Designing a minibinder against the bacterial RNA-binding protein Hfq

Hfq is a bacterial protein that helps small regulatory RNAs pair with messenger RNAs. The site considered here is the edge of one of its beta sheets, together with the largely hydrophobic side chains on either face.

Target sequence: MQDPFLNTLRREKVPVTVFLVNGIKLQGVITSFDNYCLLLKNSVTQLVFKHAISTVMPSRNIHTGDEHHRDERPAPRSESSAPKDKE

Starting minibinder, 67 residues: MILRVKEGGRQLKAYPENSIIRVTYPGHPIEIIPPFPVPKELGKDGEKEIKKAIKIVIKEIEEELKQ

Structure prediction before any mutation:
């Protein structure tokens, strides 16, 4: 069974950030994957072995059946815009 | 150091730089991120793994060009 998360990212061409276990991060679109590696493309085609990967983070929300959000997001602005605290 | 690799009917140069192995492929720059820290010495097993990765990427590029 293929990973539906990765397959959706590939099919919808969602830009992703791939975090490596050594602290390097890569950005691009997943064009192919199998059980051992994935191909990430932007101006360079990068083959990334899955063993080197810590997390794959989509740059936008996607509609998979399994939309489990990993807790590896970089700390975005927690203010998440101007809070509308009206009380 | 520079490794000369013949794959997919092409002659390529692959050279480790820090944690990335770069392969010169005309019109399609390729980088391989190995599953281990970039070795101090690539060795025969490391070259074998790199050749396999290069073949995978070239196959994907060639499939995209066959459209």
């Amino acid at each position: 069974m293929q990973d539906p998360f990765l397959n959706t990212l590939r099919r919808e061409k969602v830009p992703v950030t791939v975090f490596l276990v050594n602290g390097i991060k890569l950005q691009g679109v997943i064009t192919s994957f199998d059980n051992y590696c994935l191909l990430l493309k932007n101006s360079v085609t990068q083959l990334v072995f899955k063993h080197a990967i810590s997390t794959v983070m989509p740059s936008r929300n996607i509609h998979t059946g399994d939309e489990h959000h990993r807790d590896e997001r970089p700390a975005p602005r927690s203010e998440s815009s101007a809070p509308k605290d009206k009380e | 150091m520079i490794l000369r690799v013949k794959e997919g009917g092409r002659q390529l140069k692959a050279y480790p730089e820090n944690s990335i192995i770069r392969v010169t492929y005309p019109g399609h720059p390729i980088e391989i991120i190995p599953p281990f820290p970039v070795p101090k010495e690539l060795g025969k097993d490391g070259e074998k793994e790199i050749k396999k990765a290069i073949k995978i990427v070239i196959k994907e590029i060639e499939e995209e060009l066959k459209q």

Every structure and binding outcome here comes from computation rather than experiment.

In the starting design, binder Pro29, Glu31 and Ile33 lie along the fourth strand and make backbone hydrogen bonds with target Thr45, Leu47 and Phe49. The binder's first helix covers the side chains of those target residues and also reaches target Leu39 and Lys41. Each candidate makes substitutions in the running best and is compared with it, and they are carried forward only if it ranks higher.

Problem. Binder Ala53, in the helix, rests against target Leu47 and Phe49. Classify A53S as affinity-enhancing, affinity-reducing or neutral in the prediction.

Solution. It is predicted to be affinity-reducing, and no reliable bound structure emerges. Serine probably puts a hydroxyl among hydrophobic groups that offer it no hydrogen-bond partner.

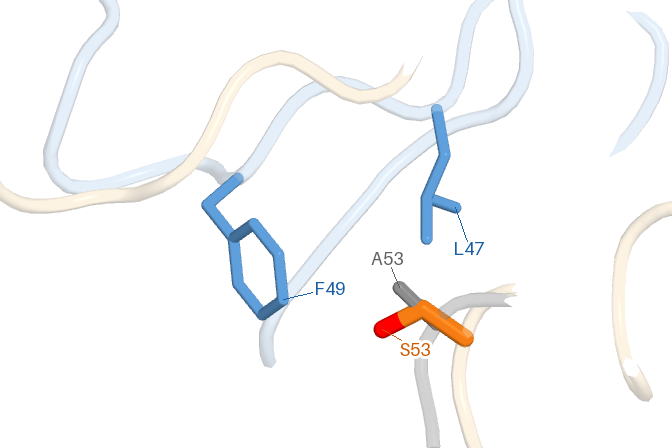
A53S is shown with the old side chain in gray, the new one in orange, and target Leu47 and Phe49 in blue. The close-ups each come from a single predicted structure, whose polar contacts are dashed; the discussion ignores those that don't recur across predictions.

Problem. Binder Ile32, on the pairing strand, only grazes target Leu47 and Phe49. Explain what I32M is expected to do to binding.

Solution. It impairs predicted binding and leaves the binder's placement uncertain. Beta-branched isoleucine favors a strand, so the more flexible methionine may hold this edge less firmly.

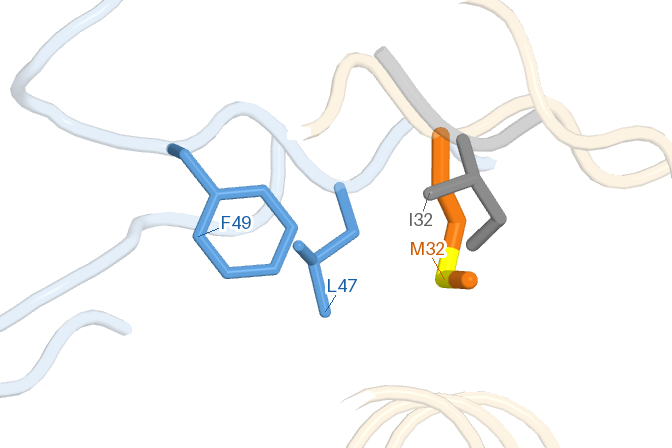
I32M appears beside target Leu47 and Phe49.

Problem. The side chain of binder Ile33 meets target Leu20, Leu26, Gln46 and Val48. In the binder helix, Glu60 touches target Leu39, and Glu64 forms a salt bridge with target Lys41. Does I33A/E60L/E64S improve modelled recognition of the target?

Solution. No, predicted recognition worsens, and the complex cannot be modelled with confidence. Lost hydrophobic bulk and a lost charge pair are both plausible causes, but the three effects cannot be separated.

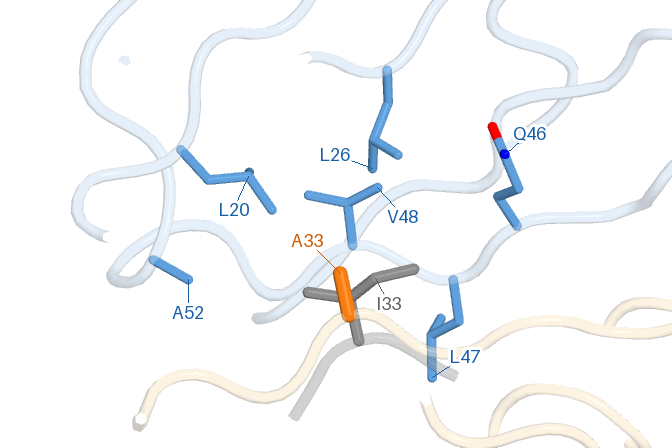
I33A is shown among target Leu20, Leu26, Gln46, Leu47, Val48 and Ala52.

Problem. Binder Ile61, in the helix, makes marginal contact with target Thr45. Is the computed effect of I61S on affinity positive, negative or null?

Solution. The predicted effect is negative, with no dependable docked arrangement. So small a contact explains little, though isoleucine may help seat the helix within the binder.

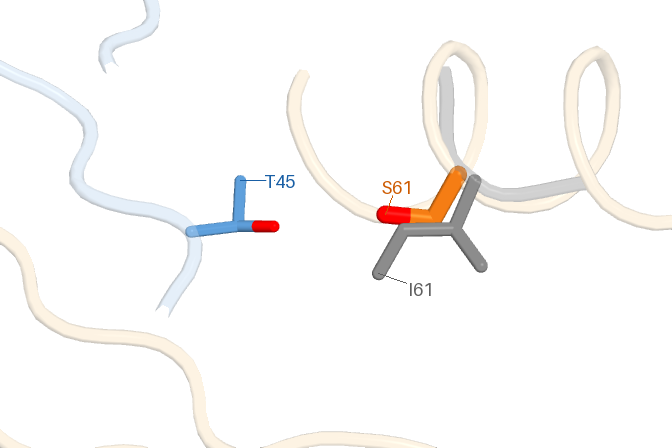
I61S appears next to target Thr45.

Problem. Binder Ile33 points from the pairing strand toward target Leu20, Leu26, Gln46 and Val48. Is the I33F variant predicted to be the better binder?

Solution. Yes, it is predicted to be far better, and it becomes the running best. Phe33 keeps those contacts and the backbone hydrogen bonds while also reaching target Ile24. Binder Ile20 now meets target Ile24 too, and binder Ile32 settles against target Leu47 and Phe49. The larger ring probably fills the hydrophobic patch more completely.

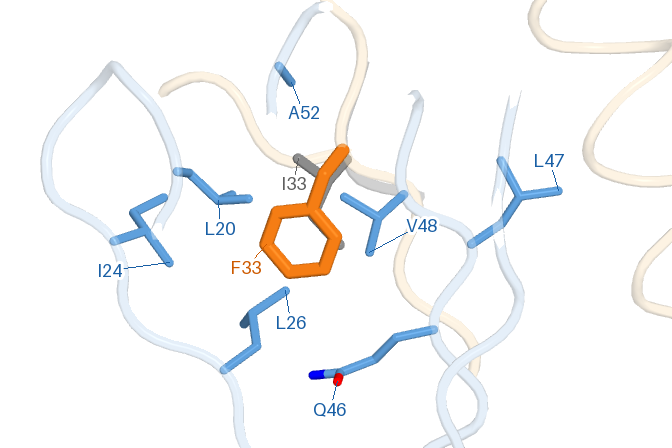
I33F is shown among target Leu20, Ile24, Leu26, Gln46, Leu47, Val48 and Ala52.

Problem. Binder Leu42 lies in a loop and has no lasting contact with the target. Suppose L42P is introduced. What happens to binding?

Solution. It is expected to weaken, so the substitution is dropped. Pro42 also stays clear of the target, but binder Ala53 loses target Leu47 and binder Val57 loses target Thr45. Proline may constrain the loop and shift the helix that follows.

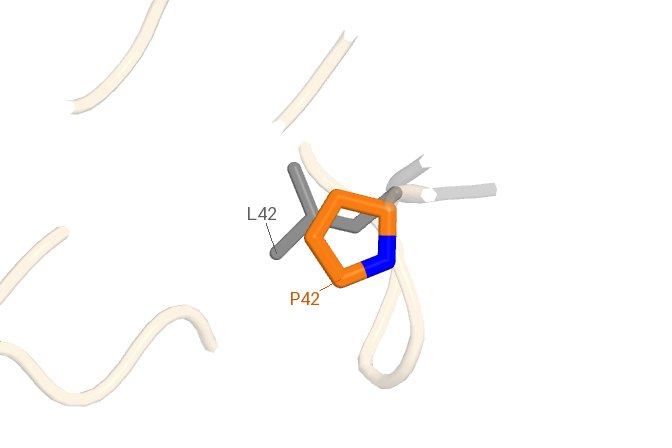
L42P is shown with the old binder laid onto the new pose and no target residue close enough to draw.

Problem. In the binder's loops, Ser19 brushes target Asn22, and Pro35 lies against target Phe49 and His51. Classify the predicted effect of S19L/P35E on affinity.

Solution. It is predicted to be strongly affinity-reducing, and no trustworthy complex results. Replacing a rigid ring with a flexible, charged side chain beside aromatic residues may be costly, although S19L could contribute.

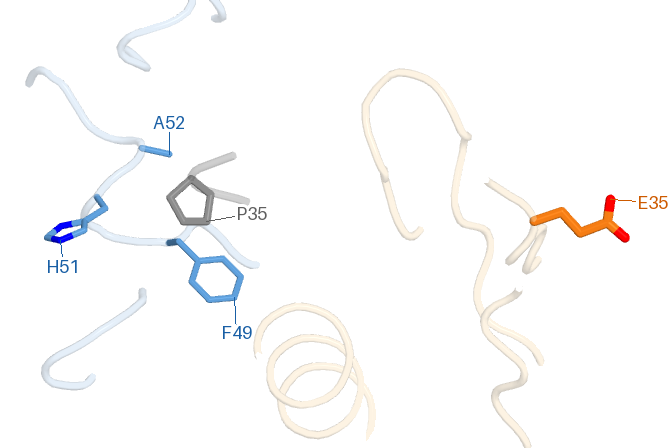
P35E, laid onto the earlier design's pose, appears with target Phe49, His51 and Ala52.

Problem. Binder Ile32 sits against target Leu47 and Phe49, while binder Glu49, in the helix, just reaches target Phe49. Explain what I32S/E49Q does to modelled binding.

Solution. It greatly impairs predicted binding, leaving the bound position unresolved. Serine probably gives up both hydrophobic packing and strand preference, but its effect is not isolated from that of E49Q.

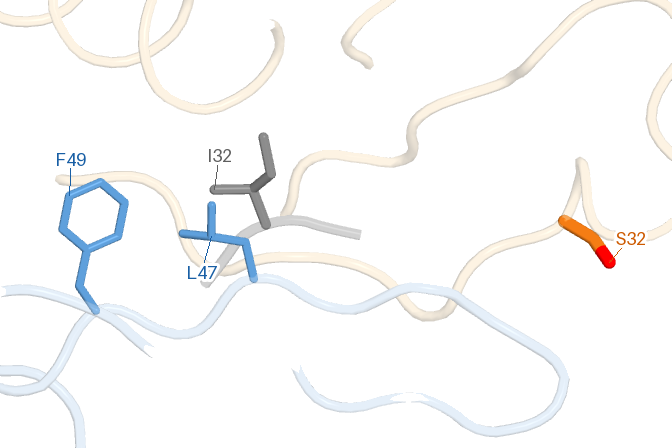
I32S, laid onto the earlier design's pose, appears with target Leu47 and Phe49.

Problem. Binder Pro34, just past the pairing strand, lightly touches target Phe49 and Ala52. Does P34L confer improved recognition?

Solution. No, predicted recognition is about the same, and the running best stands. Leu34 makes fuller contact with target Phe49, while binder Ala53 loses target Leu47. The gain and loss may cancel.

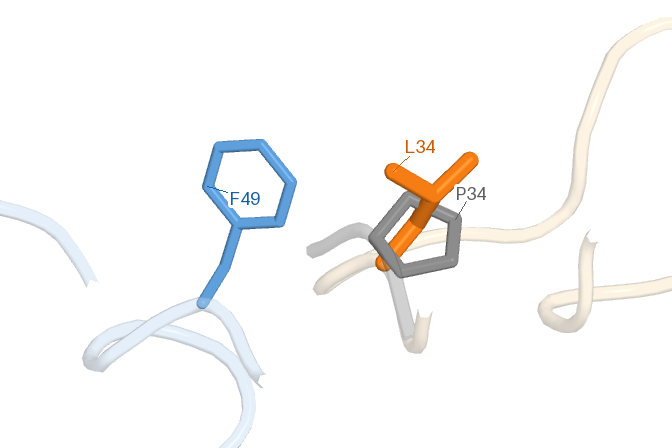
P34L is shown beside target Phe49.

Problem. Besides its backbone pairing, binder Glu31 touches target Val44 and hydrogen-bonds to target Gln46. Binder Pro35 meets target Phe49 and His51. Is the effect of E31K/P35E on affinity positive, negative or null?

Solution. It is predicted to be strongly negative, and the binder cannot be placed reliably. Both candidates containing P35E fare badly, which casts suspicion on that substitution without clearing the charge reversal at binder position 31.

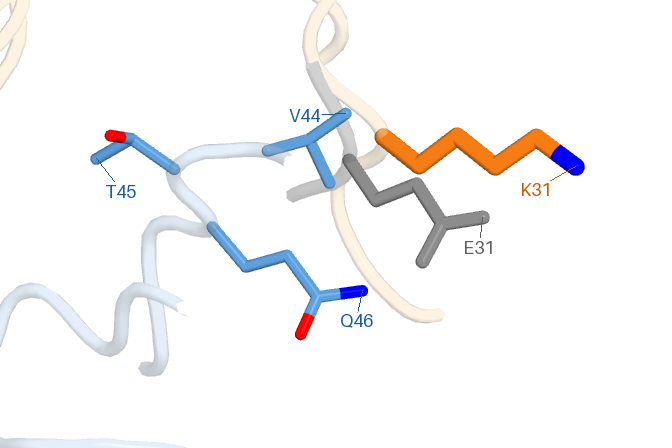
E31K appears with target Val44, Thr45 and Gln46.

Problem. Binder Glu31 lies against target Val44 and has a hydrogen bond to target Gln46. Is the E31R variant predicted to be the better binder?

Solution. No, it is predicted to be comparable and is not kept. Arg31 loses the bond to target Gln46 but retains the contact with target Val44 and the backbone bonds to target Thr45 and Leu47. Backbone pairing seems to matter more here than charge.

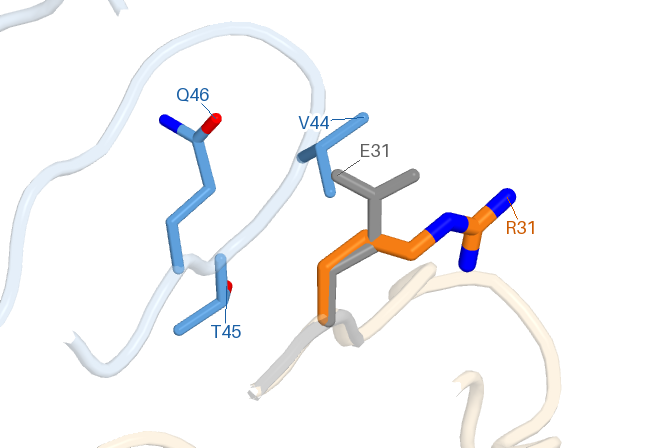
E31R appears with target Val44, Thr45 and Gln46.

Problem. Binder Glu31 pairs with the target strand beside target Val44 and Gln46, and binder Pro35 leans on target Phe49 and His51. Suppose E31N/P35V is introduced. What happens to binding?

Solution. It is expected to weaken sharply, with no credible bound structure. Valine may not reproduce proline's backbone shape, and asparagine is a poor strand former, so either could be responsible.

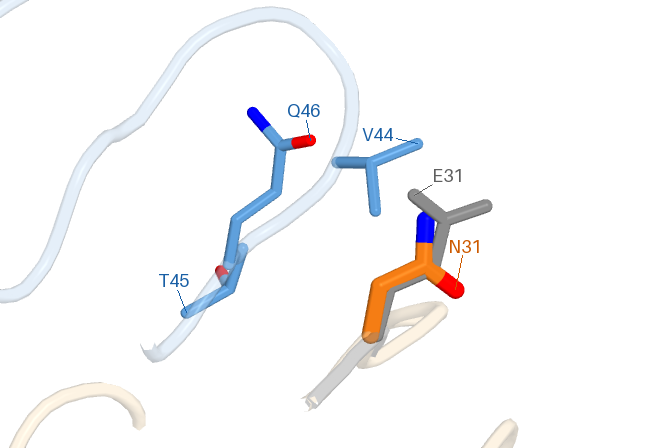
E31N appears with target Val44, Thr45 and Gln46.

Problem. Binder Pro29, early in the pairing strand, touches target Val44 and makes a backbone hydrogen bond with target Thr45. Classify P29E as affinity-enhancing, affinity-reducing or neutral.

Solution. It is predicted to be roughly neutral and is not carried forward. Glu29 keeps both interactions, and binder Glu49 gains contact with target Phe49. This position, too, appears to work mainly through its backbone.

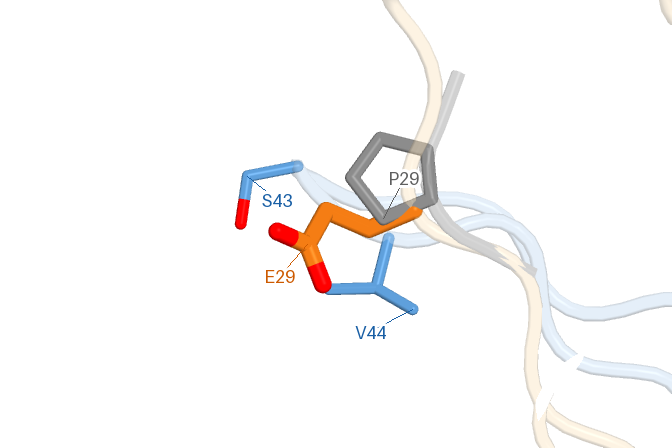
P29E is shown beside target Ser43 and Val44.

Problem. Binder Ile32 contacts target Leu47 and Phe49, and binder Pro35 contacts target Phe49 and His51. Explain what I32V/P35T does to binding.

Solution. It impairs predicted binding. Val32 reaches only target Leu47 and Thr35 only target Phe49, although binder Glu49 gains contact with that ring. Thinner packing probably explains the decline, with each substitution's share unknown.

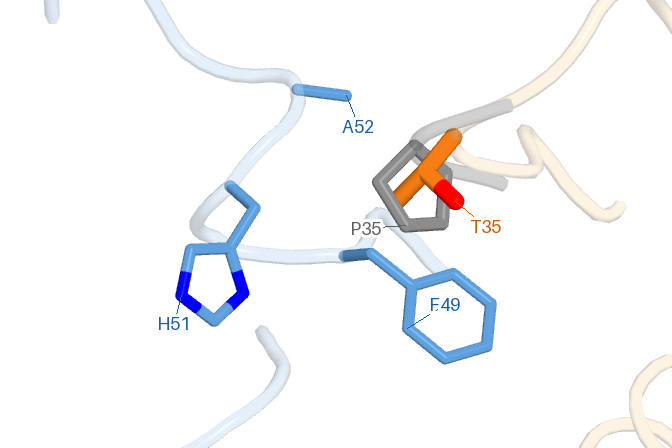
P35T appears with target Phe49, His51 and Ala52.

Problem. Binder Glu60 extends from the helix to target Leu39. Does E60Y improve recognition of the target?

Solution. No, predicted recognition worsens. Tyr60 keeps target Leu39 and adds both packing and a hydrogen bond with target Ser32. The contacts do not explain this result, and more of them need not mean a better design.

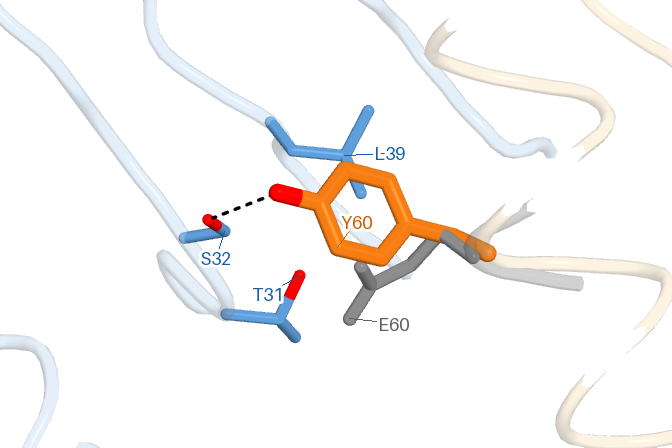
E60Y is shown with target Thr31, Ser32 and Leu39.

Problem. In the binder's loops, Ser19 skims target Asn22, and Phe36 has no persistent target contact. Is the effect of S19N/F36Y on affinity positive, negative or null?

Solution. The predicted effect is positive, and both substitutions join the running best. Asn19 still only skims target Asn22, Tyr36 gains no regular partner, and binder Ile20 loses its packing against target Ile24. The more polar side chains may suit exposed loops, but the contacts give no explanation and neither substitution can be credited alone.

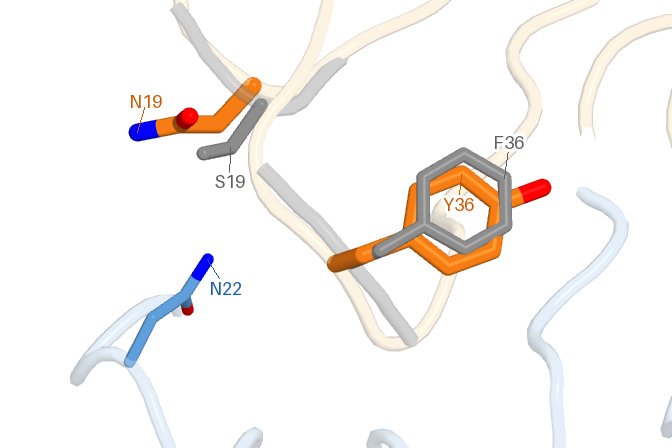
S19N/F36Y is shown with target Asn22.

Problem. In this running best, binder Ala53 still faces target Leu47 and Phe49 at close range. Is the A53S variant predicted to be the better binder here?

Solution. No, it is predicted to be far worse. Ser53 hardly reaches either residue, binder Ile32 and Ile50 lose their packing against target Phe49, and binder Pro35 loses target Ala52. As in the starting design, a hydroxyl seems ill suited to this hydrophobic cluster.

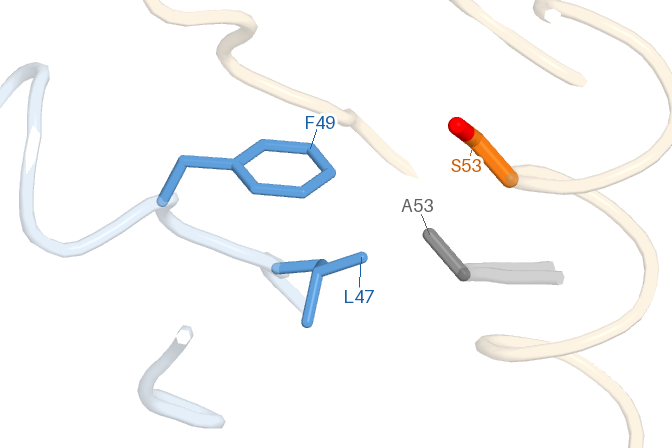
A53S appears beside target Leu47 and Phe49.

Problem. Binder Pro26, in the loop before the pairing strand, makes no consistent contact with the target. Suppose P26R is introduced. What happens to binding?

Solution. It is expected to improve, and P26R is carried forward. Arg26 makes no consistent contact either, so the interface offers no direct reason. Removing proline may let the loop relax.

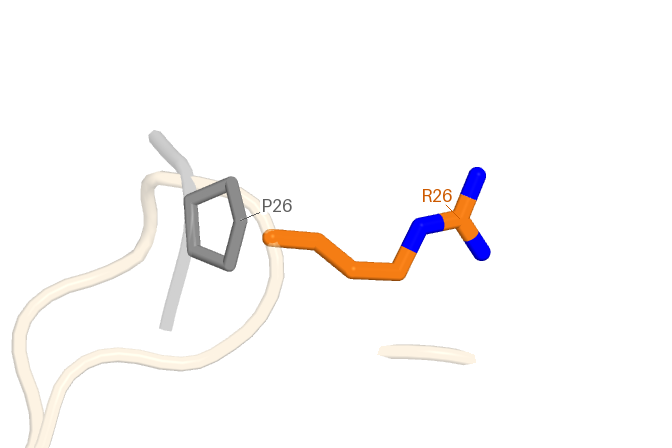
P26R is shown with no target residue close enough to draw.

Problem. Binder Gly8 in a loop, Ile21 in the third strand and Glu63 in the helix all lack stable target contacts. Classify the predicted effect of G8N/I21V/E63R on affinity.

Solution. It is predicted to be affinity-enhancing, and the candidate becomes the running best. None of the new residues steadily engages the target, and binder Ile50 loses its contact with target Phe49. The benefit may come from the binder's own fold or surface charge and cannot be assigned to one substitution.

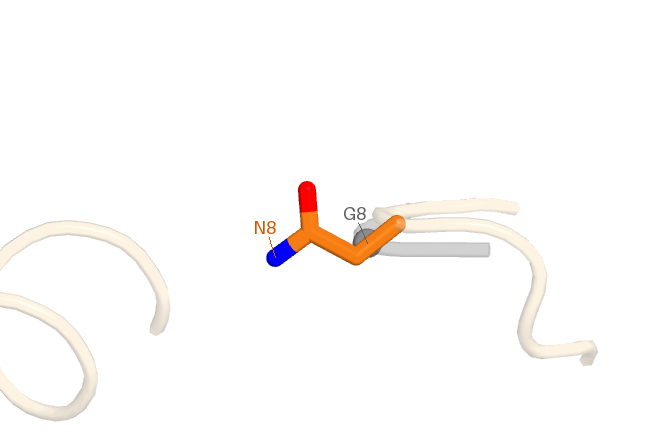
G8N is shown with no target residue close enough to draw.

The overall best design carries G8N/S19N/I21V/P26R/I33F/F36Y/E63R. It is predicted to bind far better than the starting design, and its interface is modelled with confidence.

Final sequence: MILRVKENGRQLKAYPENNIVRVTYRGHPIEIFPPYPVPKELGKDGEKEIKKAIKIVIKEIERELKQ

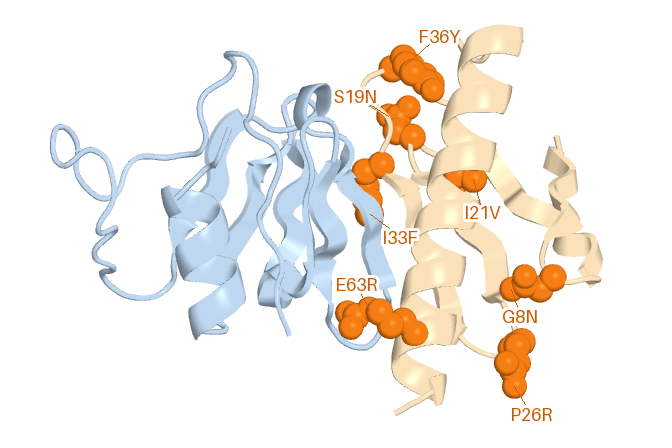
The whole final complex shows the target in pale blue, the binder in pale orange and the side chains that differ from the start as orange spheres.

The predictions favor a binder that pairs its backbone with target Thr45, Leu47 and Phe49 and covers the hydrophobic side chains on both faces of that sheet. On one face, the clearest gain comes from phenylalanine at binder position 33, spanning target Leu20, Ile24, Leu26, Gln46 and Val48. Around target Leu47 and Phe49, the favored binder residues are isoleucine at 32, a small nonpolar alanine at 53 and proline at 35, though that proline is never changed alone. Binder Ile56, Val57 and Glu60 extend the helix contact, and binder Glu64 keeps its salt bridge with target Lys41. Binder positions 29, 31 and 34 tolerate the single substitutions tried, and changes away from the interface can also help.

The predictions disfavor serine at binder position 53 or 61, methionine at 32, tyrosine at 60 and proline at 42. They also count against every combination tried that shrinks binder residue 32 or 33 or replaces binder Pro35.